The target is the bacterial PTS fructose transporter subunit IIA: MKIVDLLSPAAIVPNLQATNKKAALEELADAIVGVEKDLDRQEVIGVLQERERLGSTGIGEGVAIPHGKLKDIDKLLISFGRSDSGVEFDSMDGKPARLFFLLLAPEESVGVHLKTLARISKLLKNSAVRRRLLDAPNGEEIYRVIGEEEEKL

The starting binder is a nanobody, numbered sequentially along its chain: QVQLVESGGGSVQAGGSLRLSCAASGQTSSILSMGWFRQAPGKEREGVAALLLEPGVAYYADSVKGRFTVSLDNAKNTVYLQMNSLKPEDTALYYCAAARGTPKRPLRPEGYDYWGQGTQVTVSA

Predicted structure:
Amino acid sequence: MKIVDLLSPAAIVPNLQATNKKAALEELADAIVGVEKDLDRQEVIGVLQERERLGSTGIGEGVAIPHGKLKDIDKLLISFGRSDSGVEFDSMDGKPARLFFLLLAPEESVGVHLKTLARISKLLKNSAVRRRLLDAPNGEEIYRVIGEEEEKL
Amino acid sequence: QVQLVESGGGSVQAGGSLRLSCAASGQTSSILSMGWFRQAPGKEREGVAALLLEPGVAYYADSVKGRFTVSLDNAKNTVYLQMNSLKPEDTALYYCAAARGTPKRPLRPEGYDYWGQGTQVTVSA
Repeated sequence: MKIVDLLSPAAIVPNLQATNKKAALEELADAIVGVEKDLDRQEVIGVLQERERLGSTGIGEGVAIPHGKLKDIDKLLISFGRSDSGVEFDSMDGKPARLFFLLLAPEESVGVHLKTLARISKLLKNSAVRRRLLDAPNGEEIYRVIGEEEEKL
Repeated sequence: QVQLVESGGGSVQAGGSLRLSCAASGQTSSILSMGWFRQAPGKEREGVAALLLEPGVAYYADSVKGRFTVSLDNAKNTVYLQMNSLKPEDTALYYCAAARGTPKRPLRPEGYDYWGQGTQVTVSA
């Protein structure tokens, strides 16, 4: 399943205002709650924070992939965020995170969310892809770049 | 309550390949990270490779990059270490390790909760 089939353009935050982990998770969660009307904002933030307590989802090289499982959804939900200034996210390499994919999975999901997480991490492993995303002028172009680059996976 | 059992060690000539396996059993659903460490006689245990199971990101020591690959067979609860282009300096006792979280430093042993008994790899010139 392609990332762009799961990602609403309306859930892209091209200019994250957050400077820390808590604020970034809230901003990304708000983007998903904005497109998925049946979500409880506090429950979404809660599952993301619980996952972060087991160790940061900032994987280094400016990338973070926050994720969690929710009881009351029946499909994967994704948002994307970009920060020009960077977010203090306690990443593996000690550097700020600038590109974010947030993923919410049904609590009973098996394998599908793992494949999607792996696809996202493989996409963002490519430094040229990261540069294209950082240089994109707006959310529409971010969406186009994601779709184009994942075809090459 | 996680048990880790390594296998696949042995003797090989330089330039050869080996594939190590680490079978996990018990409460494996709580494991988020797995790693391979090694210890040569008279040396400290060092991280070789680590795998964050979600999102499937691997980290490698500089000395093995391009030669070793870590992977997971989720259906068998088994992590593999494919070792290619082996060198005599790769000779060591290789340990599998697992963590309930994401270690801040994946190639350092301090973040790992469970350890296997080790499997010997010997690479002759």

Every structure and every effect on binding described here is a computer prediction, not a measurement.

## A tyrosine in CDR3

Is the G111Y mutant predicted to bind more strongly or more weakly than its parent, the starting design? Neither; the two are about equal. Binder position 111 makes no steady target contact as glycine or as tyrosine, so the new ring apparently has nothing to grip. The parent stays.

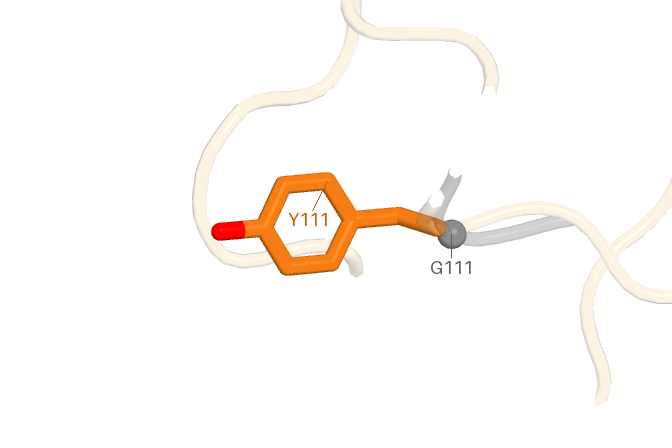
G111Y, with no target residue close enough to draw; close-ups show the old side chain in gray, the new one in orange and target residues in blue. Dashes in these pictures mark polar contacts in a single prediction; the description keeps to bonds found in a majority of the models.

## A threonine in CDR3

How does the G101T mutant bind compared with the parent? It is predicted to bind more tightly. The binder's Gly101 only grazes the target's Leu54, and so does Thr101, so these contacts do not explain the gain. Threonine is less flexible than glycine and may steady the loop. This mutant becomes the parent.

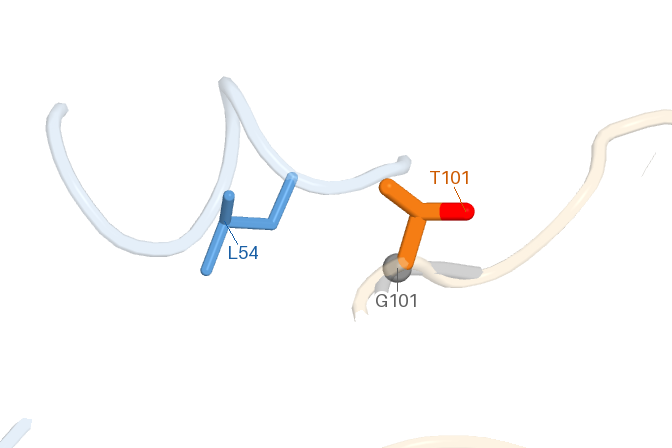
G101T beside the target's Leu54.

## Moving a CDR3 charge

Is T102K/K104S a gain-of-affinity change? No, predicted affinity falls sharply, and the model cannot place the binder with confidence. In the parent, Thr102 hydrogen-bonds to the target's Arg51, makes a backbone-to-backbone hydrogen bond with its Leu54, and rests against its Gly55 and Met92. The binder's Lys104 forms a salt bridge with the target's Asp90. Lysine at 102 could put a positive charge near Arg51, while serine at 104 cannot form the bridge. Either might be responsible, and both are discarded.

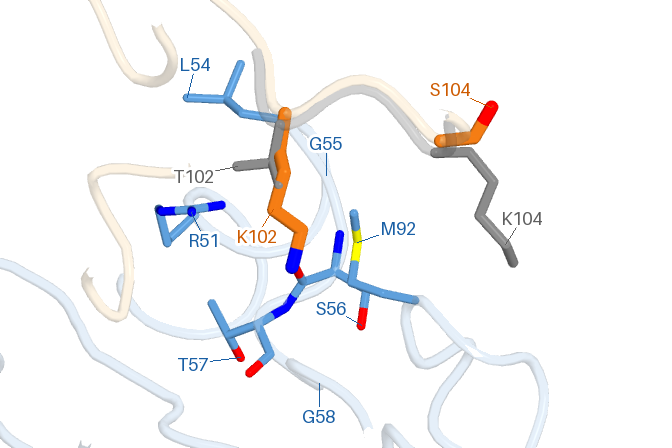
T102K/K104S laid onto the parent's pose, near target residues including Arg51, Leu54, Gly55 and Met92.

## Positions 32 and 54

Does the L32D/E54Y mutant bind more tightly than the parent? No; predicted binding is far weaker, with no reliable pose. The parent's Leu32, in CDR1, lies against the target's Leu54. Its Glu54, in CDR2, hydrogen-bonds to the target's His113 and touches Leu114 and Leu117 on a target helix. Aspartate is a poor partner for leucine, and tyrosine may be too bulky, but their effects cannot be separated. The parent stays.

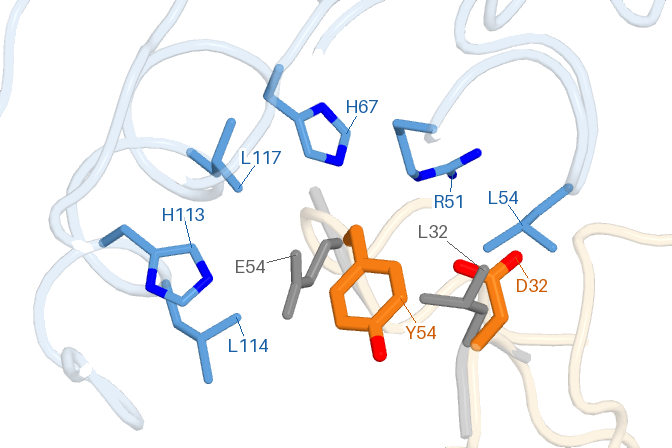
L32D/E54Y laid onto the parent's pose, with the target's Arg51, Leu54, His67, His113, Leu114 and Leu117.

## Positions 102 and 106

Does T102L/P106E reduce how well the binder holds the target? Yes, the predicted hold is greatly reduced, and the binder's placement becomes uncertain. The parent's Thr102 and Pro106 both touch the target's Met92. Leucine may not fit where the shorter threonine sits, and glutamate would bring a charge to a nonpolar contact. Neither mutation is kept.

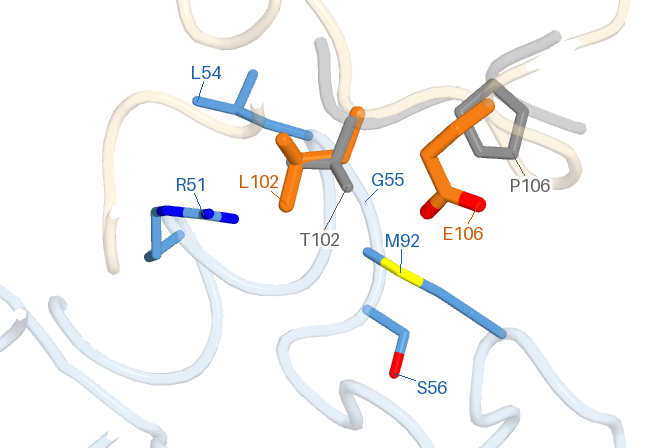
T102L/P106E near the target's Arg51, Leu54, Gly55, Ser56 and Met92.

## Two aliphatic replacements

Is binding stronger or weaker with E54L/P106I? It is predicted to be much weaker. The binder's new Leu54 still touches the target's Leu114 and Leu117, and its Ile106 still meets the target's Met92. However, leucine cannot make glutamate's hydrogen bond to the target's His113, and the binder's Pro55 loses its backbone hydrogen bond to the target's Ser121. Those losses suggest that CDR2 is less well anchored. The parent stays.

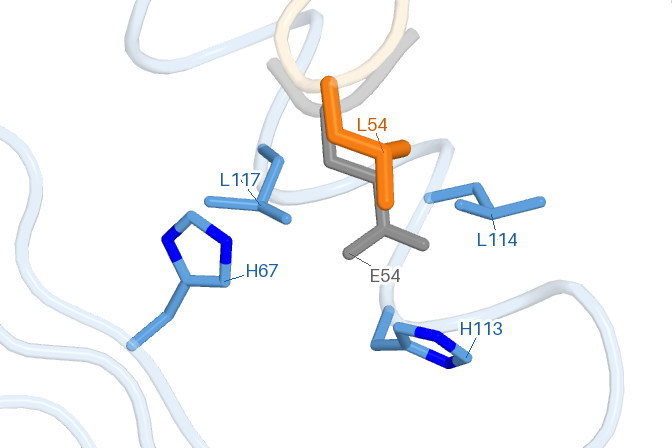
E54L with the target's His67, His113, Leu114 and Leu117.

## Positions 55 and 102

How does the P55L/T102V mutant compare with the parent? It is expected to bind more tightly. In CDR2, Pro55 touches the target's Ile59, Ile65, Leu117 and Ser121. Its replacement, Leu55, packs against only Ile65 and Leu117 but keeps the backbone hydrogen bond to Ser121.

The binder's Val102, shaped much like threonine, keeps the backbone bond to the target's Leu54 and the contacts with its Gly55 and Met92. It gives up the hydrogen bond to the target's Arg51, which now forms a salt bridge with the binder's Glu54. That glutamate also gains a hydrogen bond and packing with the target's His67. This rearrangement may explain the gain, though neither mutation can claim it alone. Both carry forward.

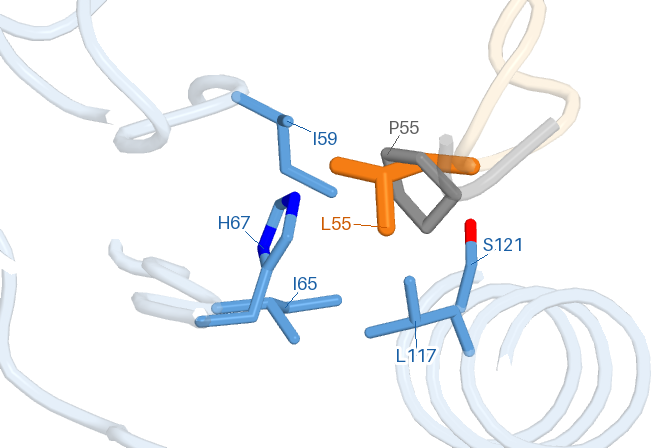
P55L among the target's Ile59, Ile65, His67, Leu117 and Ser121.

## Across CDR1 and CDR2

Does L32N/L52S/Y59F improve affinity? No, predicted affinity drops steeply, and no trustworthy pose emerges. In the parent, Leu32 touches the target's Leu54, Tyr59 touches the target's Met92, and Leu52 has no steady target contact. The mutant makes two leucines polar and removes tyrosine's hydroxyl. Lost nonpolar packing is a plausible cause, but no single mutation can be blamed. The parent stays.

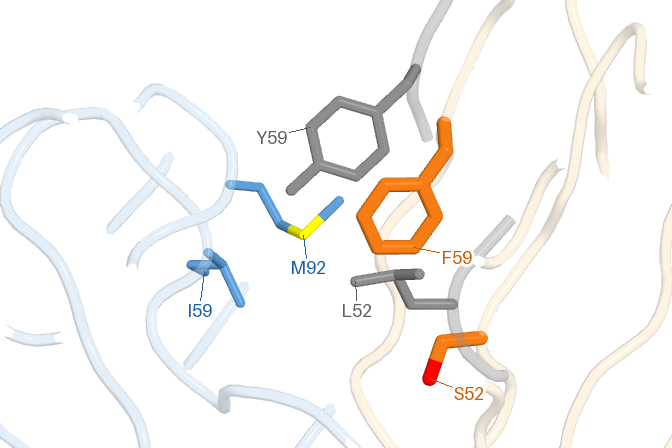
L52S and Y59F with the target's Ile59 and Met92.

## Around the target's Met92

Does the Y59H/P103I mutant bind more tightly than the parent? No; modelled binding is much weaker. The binder's His59 meets the target's Met92 as tyrosine does, and Ile103 only brushes it, as proline does. Elsewhere, the binder's Val102 loses contact with Met92 while its Leu52 gains it, and its Leu55 reaches the target's Ile59. These shifts do not clearly account for so large a loss. Both mutations are dropped.

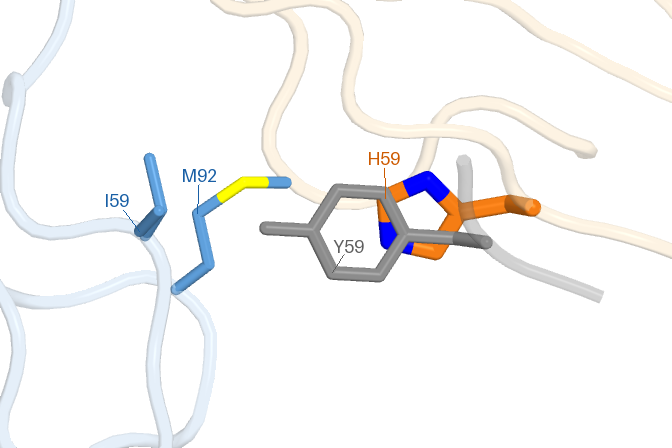
Y59H with the target's Ile59 and Met92.

## A glycine in CDR2

Does A58G loosen the binder's hold? No, the predicted hold is essentially unaffected. Neither alanine nor glycine at binder position 58 makes steady contact with the target, so the methyl group seems to matter little. The parent keeps Ala58.

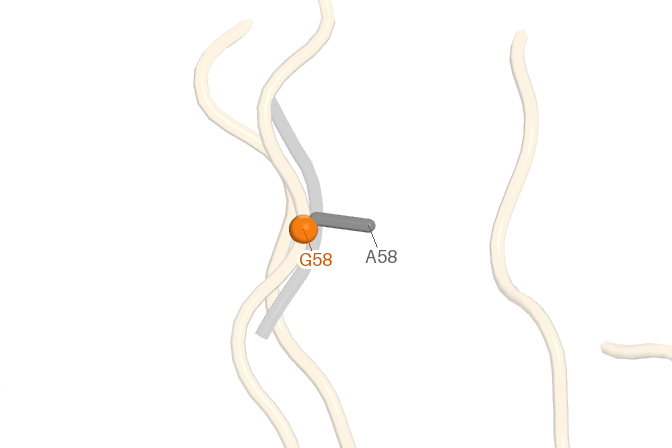
A58G, with no target residue close enough to draw.

## Positions 56 and 99

Is the G56L/A99V mutant the stronger or the weaker binder? It is predicted to be stronger than the parent. In CDR2, Gly56 has no steady target contact, whereas Leu56 reaches Ala118 on the target's helix. Position 99, in CDR3, has no lasting contact either way, and the binder's Tyr59 loses its packing against the target's Met92. The added nonpolar contact is a plausible source of the gain, though Val99 could help indirectly. This mutant becomes the parent.

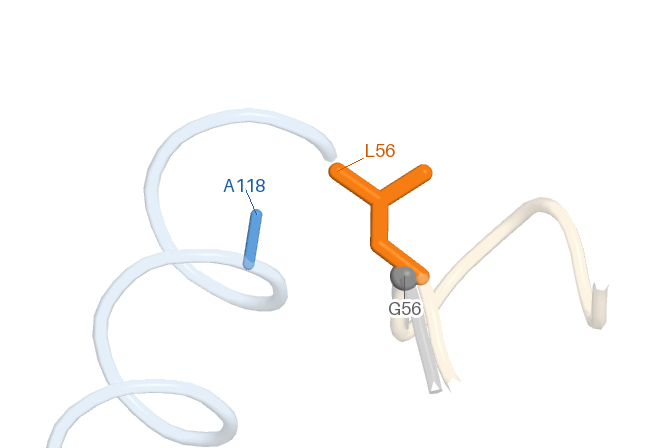
G56L beside the target's Ala118.

## A ring in CDR1

How does the L32F mutant bind relative to the parent? It is computed to bind far more weakly. The binder's Leu32 packs against the target's Leu54, but the larger Phe32 hardly reaches it. In CDR3, Val102 loses its backbone bond to that leucine and its contact with the target's Met92, and Lys104 loses a hydrogen bond to the backbone of the target's Asp90.

The binder's Leu52 and Tyr59 gain contact with Met92, and Tyr59 bonds to the backbone of the target's Ile59, but these gains do not compensate. The ring probably fits poorly and unseats CDR3. Leu32 stays.

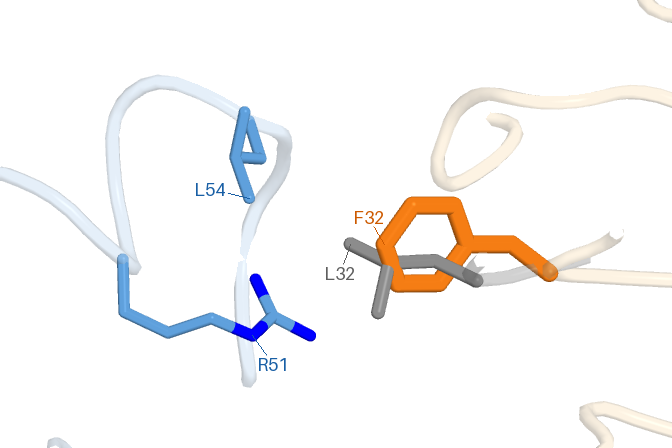
L32F near the target's Arg51 and Leu54.

## Trimming an arginine

Is R100A a gain-of-affinity mutation? No, predicted affinity is about unchanged. The binder's Arg100 only skims the target's Leu54, as does Ala100, so the long, charged side chain appears to contribute little. The parent keeps Arg100.

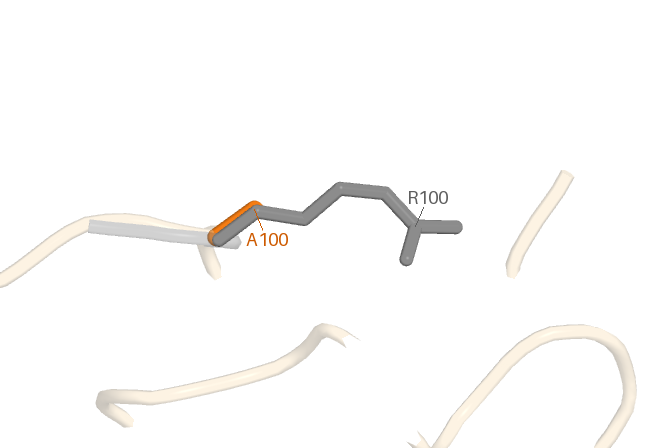
R100A, with no target residue close enough to draw.

## A valine in CDR2

Does the L53V mutant bind more tightly than the parent? No, predicted binding is essentially the same. Although binder position 53 adjoins Glu54, neither leucine nor valine there has a steady target contact. The parent stays.

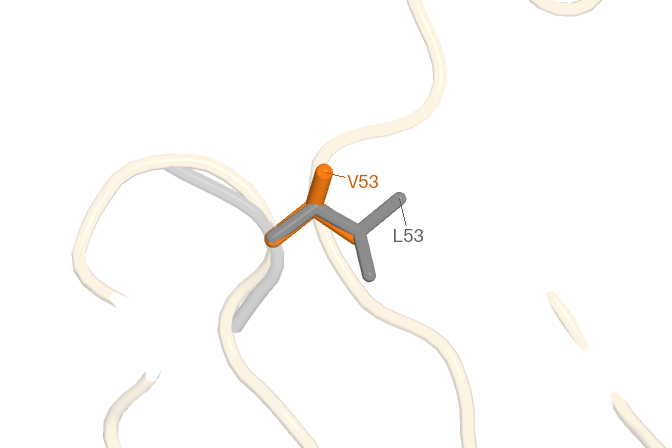
L53V, with no target residue close enough to draw.

## A mutation in each CDR

Does S33T/L55F/P106I weaken the binder's hold? No, the predicted hold becomes firmer. The parent's Leu55 touches the target's Ile65, Leu117 and Ser121. Phe55 spreads across the target's Thr57, Ile59, Ile65, His67 and Leu117 while keeping the backbone bond to Ser121, which suggests that this largely nonpolar site suits a broad ring. Binder position 33 still has no steady contact, and Ile106 meets the target's Met92 as proline does.

The binder's Tyr59 regains packing with Met92 and a hydrogen bond to the backbone of the target's Ile59. Its Glu54 and Val57 lose packing with the target's His67 and Ile59, respectively, and its Lys104 loses the hydrogen bond to the backbone of the target's Asp90.

Phe55 is the likeliest contributor, though it is not tested alone. Since P106I is tolerated here, E54L becomes the stronger suspect in the earlier E54L/P106I loss. All three mutations carry forward.

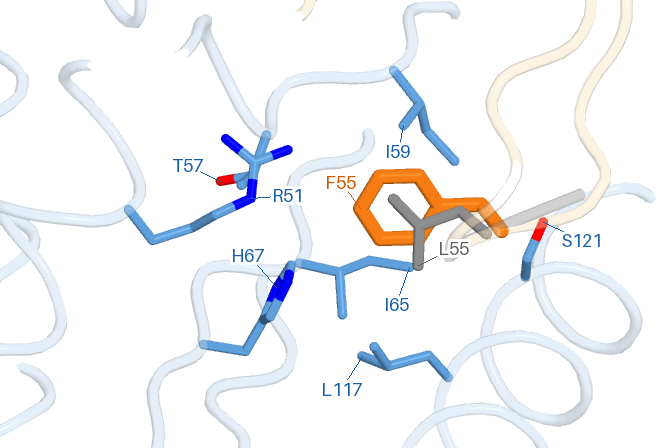
L55F among the target's Arg51, Thr57, Ile59, Ile65, His67, Leu117 and Ser121.

## Positions 101 and 103

Is binding stronger or weaker with T101V/P103A? It is predicted to be weaker. The binder's Val101 packs against the target's Leu54, which Thr101 only grazes, and Ala103 brushes the target's Met92 just as proline does. The contacts therefore do not explain the loss. Removing proline may loosen the loop, but that is not tested alone. The parent stays.

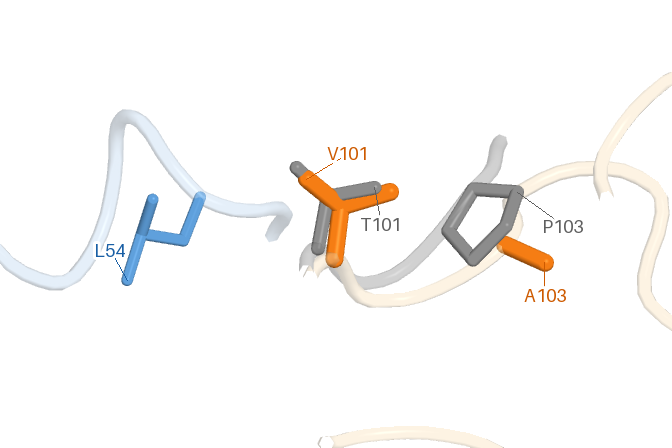
T101V/P103A beside the target's Leu54.

## What this target wants

The best design carries S33T/P55F/G56L/A99V/G101T/T102V/P106I and is predicted to bind far better than the start, with a confidently modelled interface.

Its sequence is: QVQLVESGGGSVQAGGSLRLSCAASGQTSSILTMGWFRQAPGKEREGVAALLLEFLVAYYADSVKGRFTVSLDNAKNTVYLQMNSLKPEDTALYYCAAVRTVPKRILRPEGYDYWGQGTQVTVSA

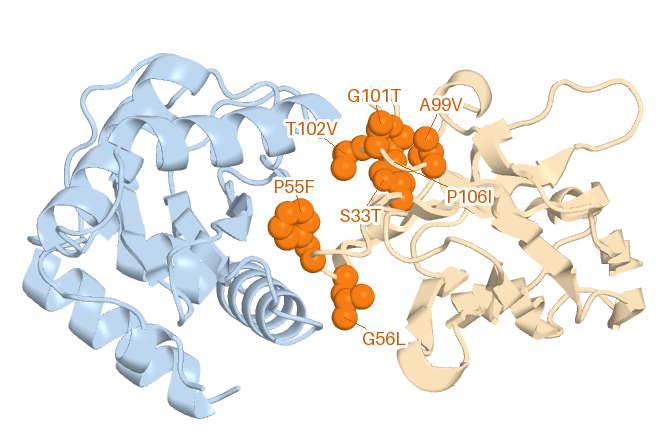
The final complex, with the target pale blue, the binder pale orange and side chains that differ from the start as orange spheres.

In CDR2, the predictions favor a large nonpolar side chain at 55, such as phenylalanine, over the target's Ile59, Ile65 and Leu117, with its backbone bonded to the target's Ser121. They also favor the binder's Leu56 against the target's Ala118, its Glu54 paired with the target's Arg51 and His67, and its Tyr59 against the target's Met92 and Ile59 backbone.

In CDR1, they favor leucine at 32 against the target's Leu54. In CDR3, they favor threonine at 101 and a compact, branched residue at 102, whose backbone bonds to that same target leucine. The binder's Lys104 supplies the charge for the target's Asp90, and proline or isoleucine at 106 covers the target's Met92. Most of these preferences come from combined mutations, so individual credit is uncertain.

The predictions argue most directly against phenylalanine at binder position 32. More tentatively, they disfavor polar residues there, long side chains at 102, a charge at 106, and replacing the binder's Glu54, Tyr59, Pro103 or Lys104. The mutations tried at binder positions 53, 58, 100 and 111, which have little or no target contact, make almost no predicted difference.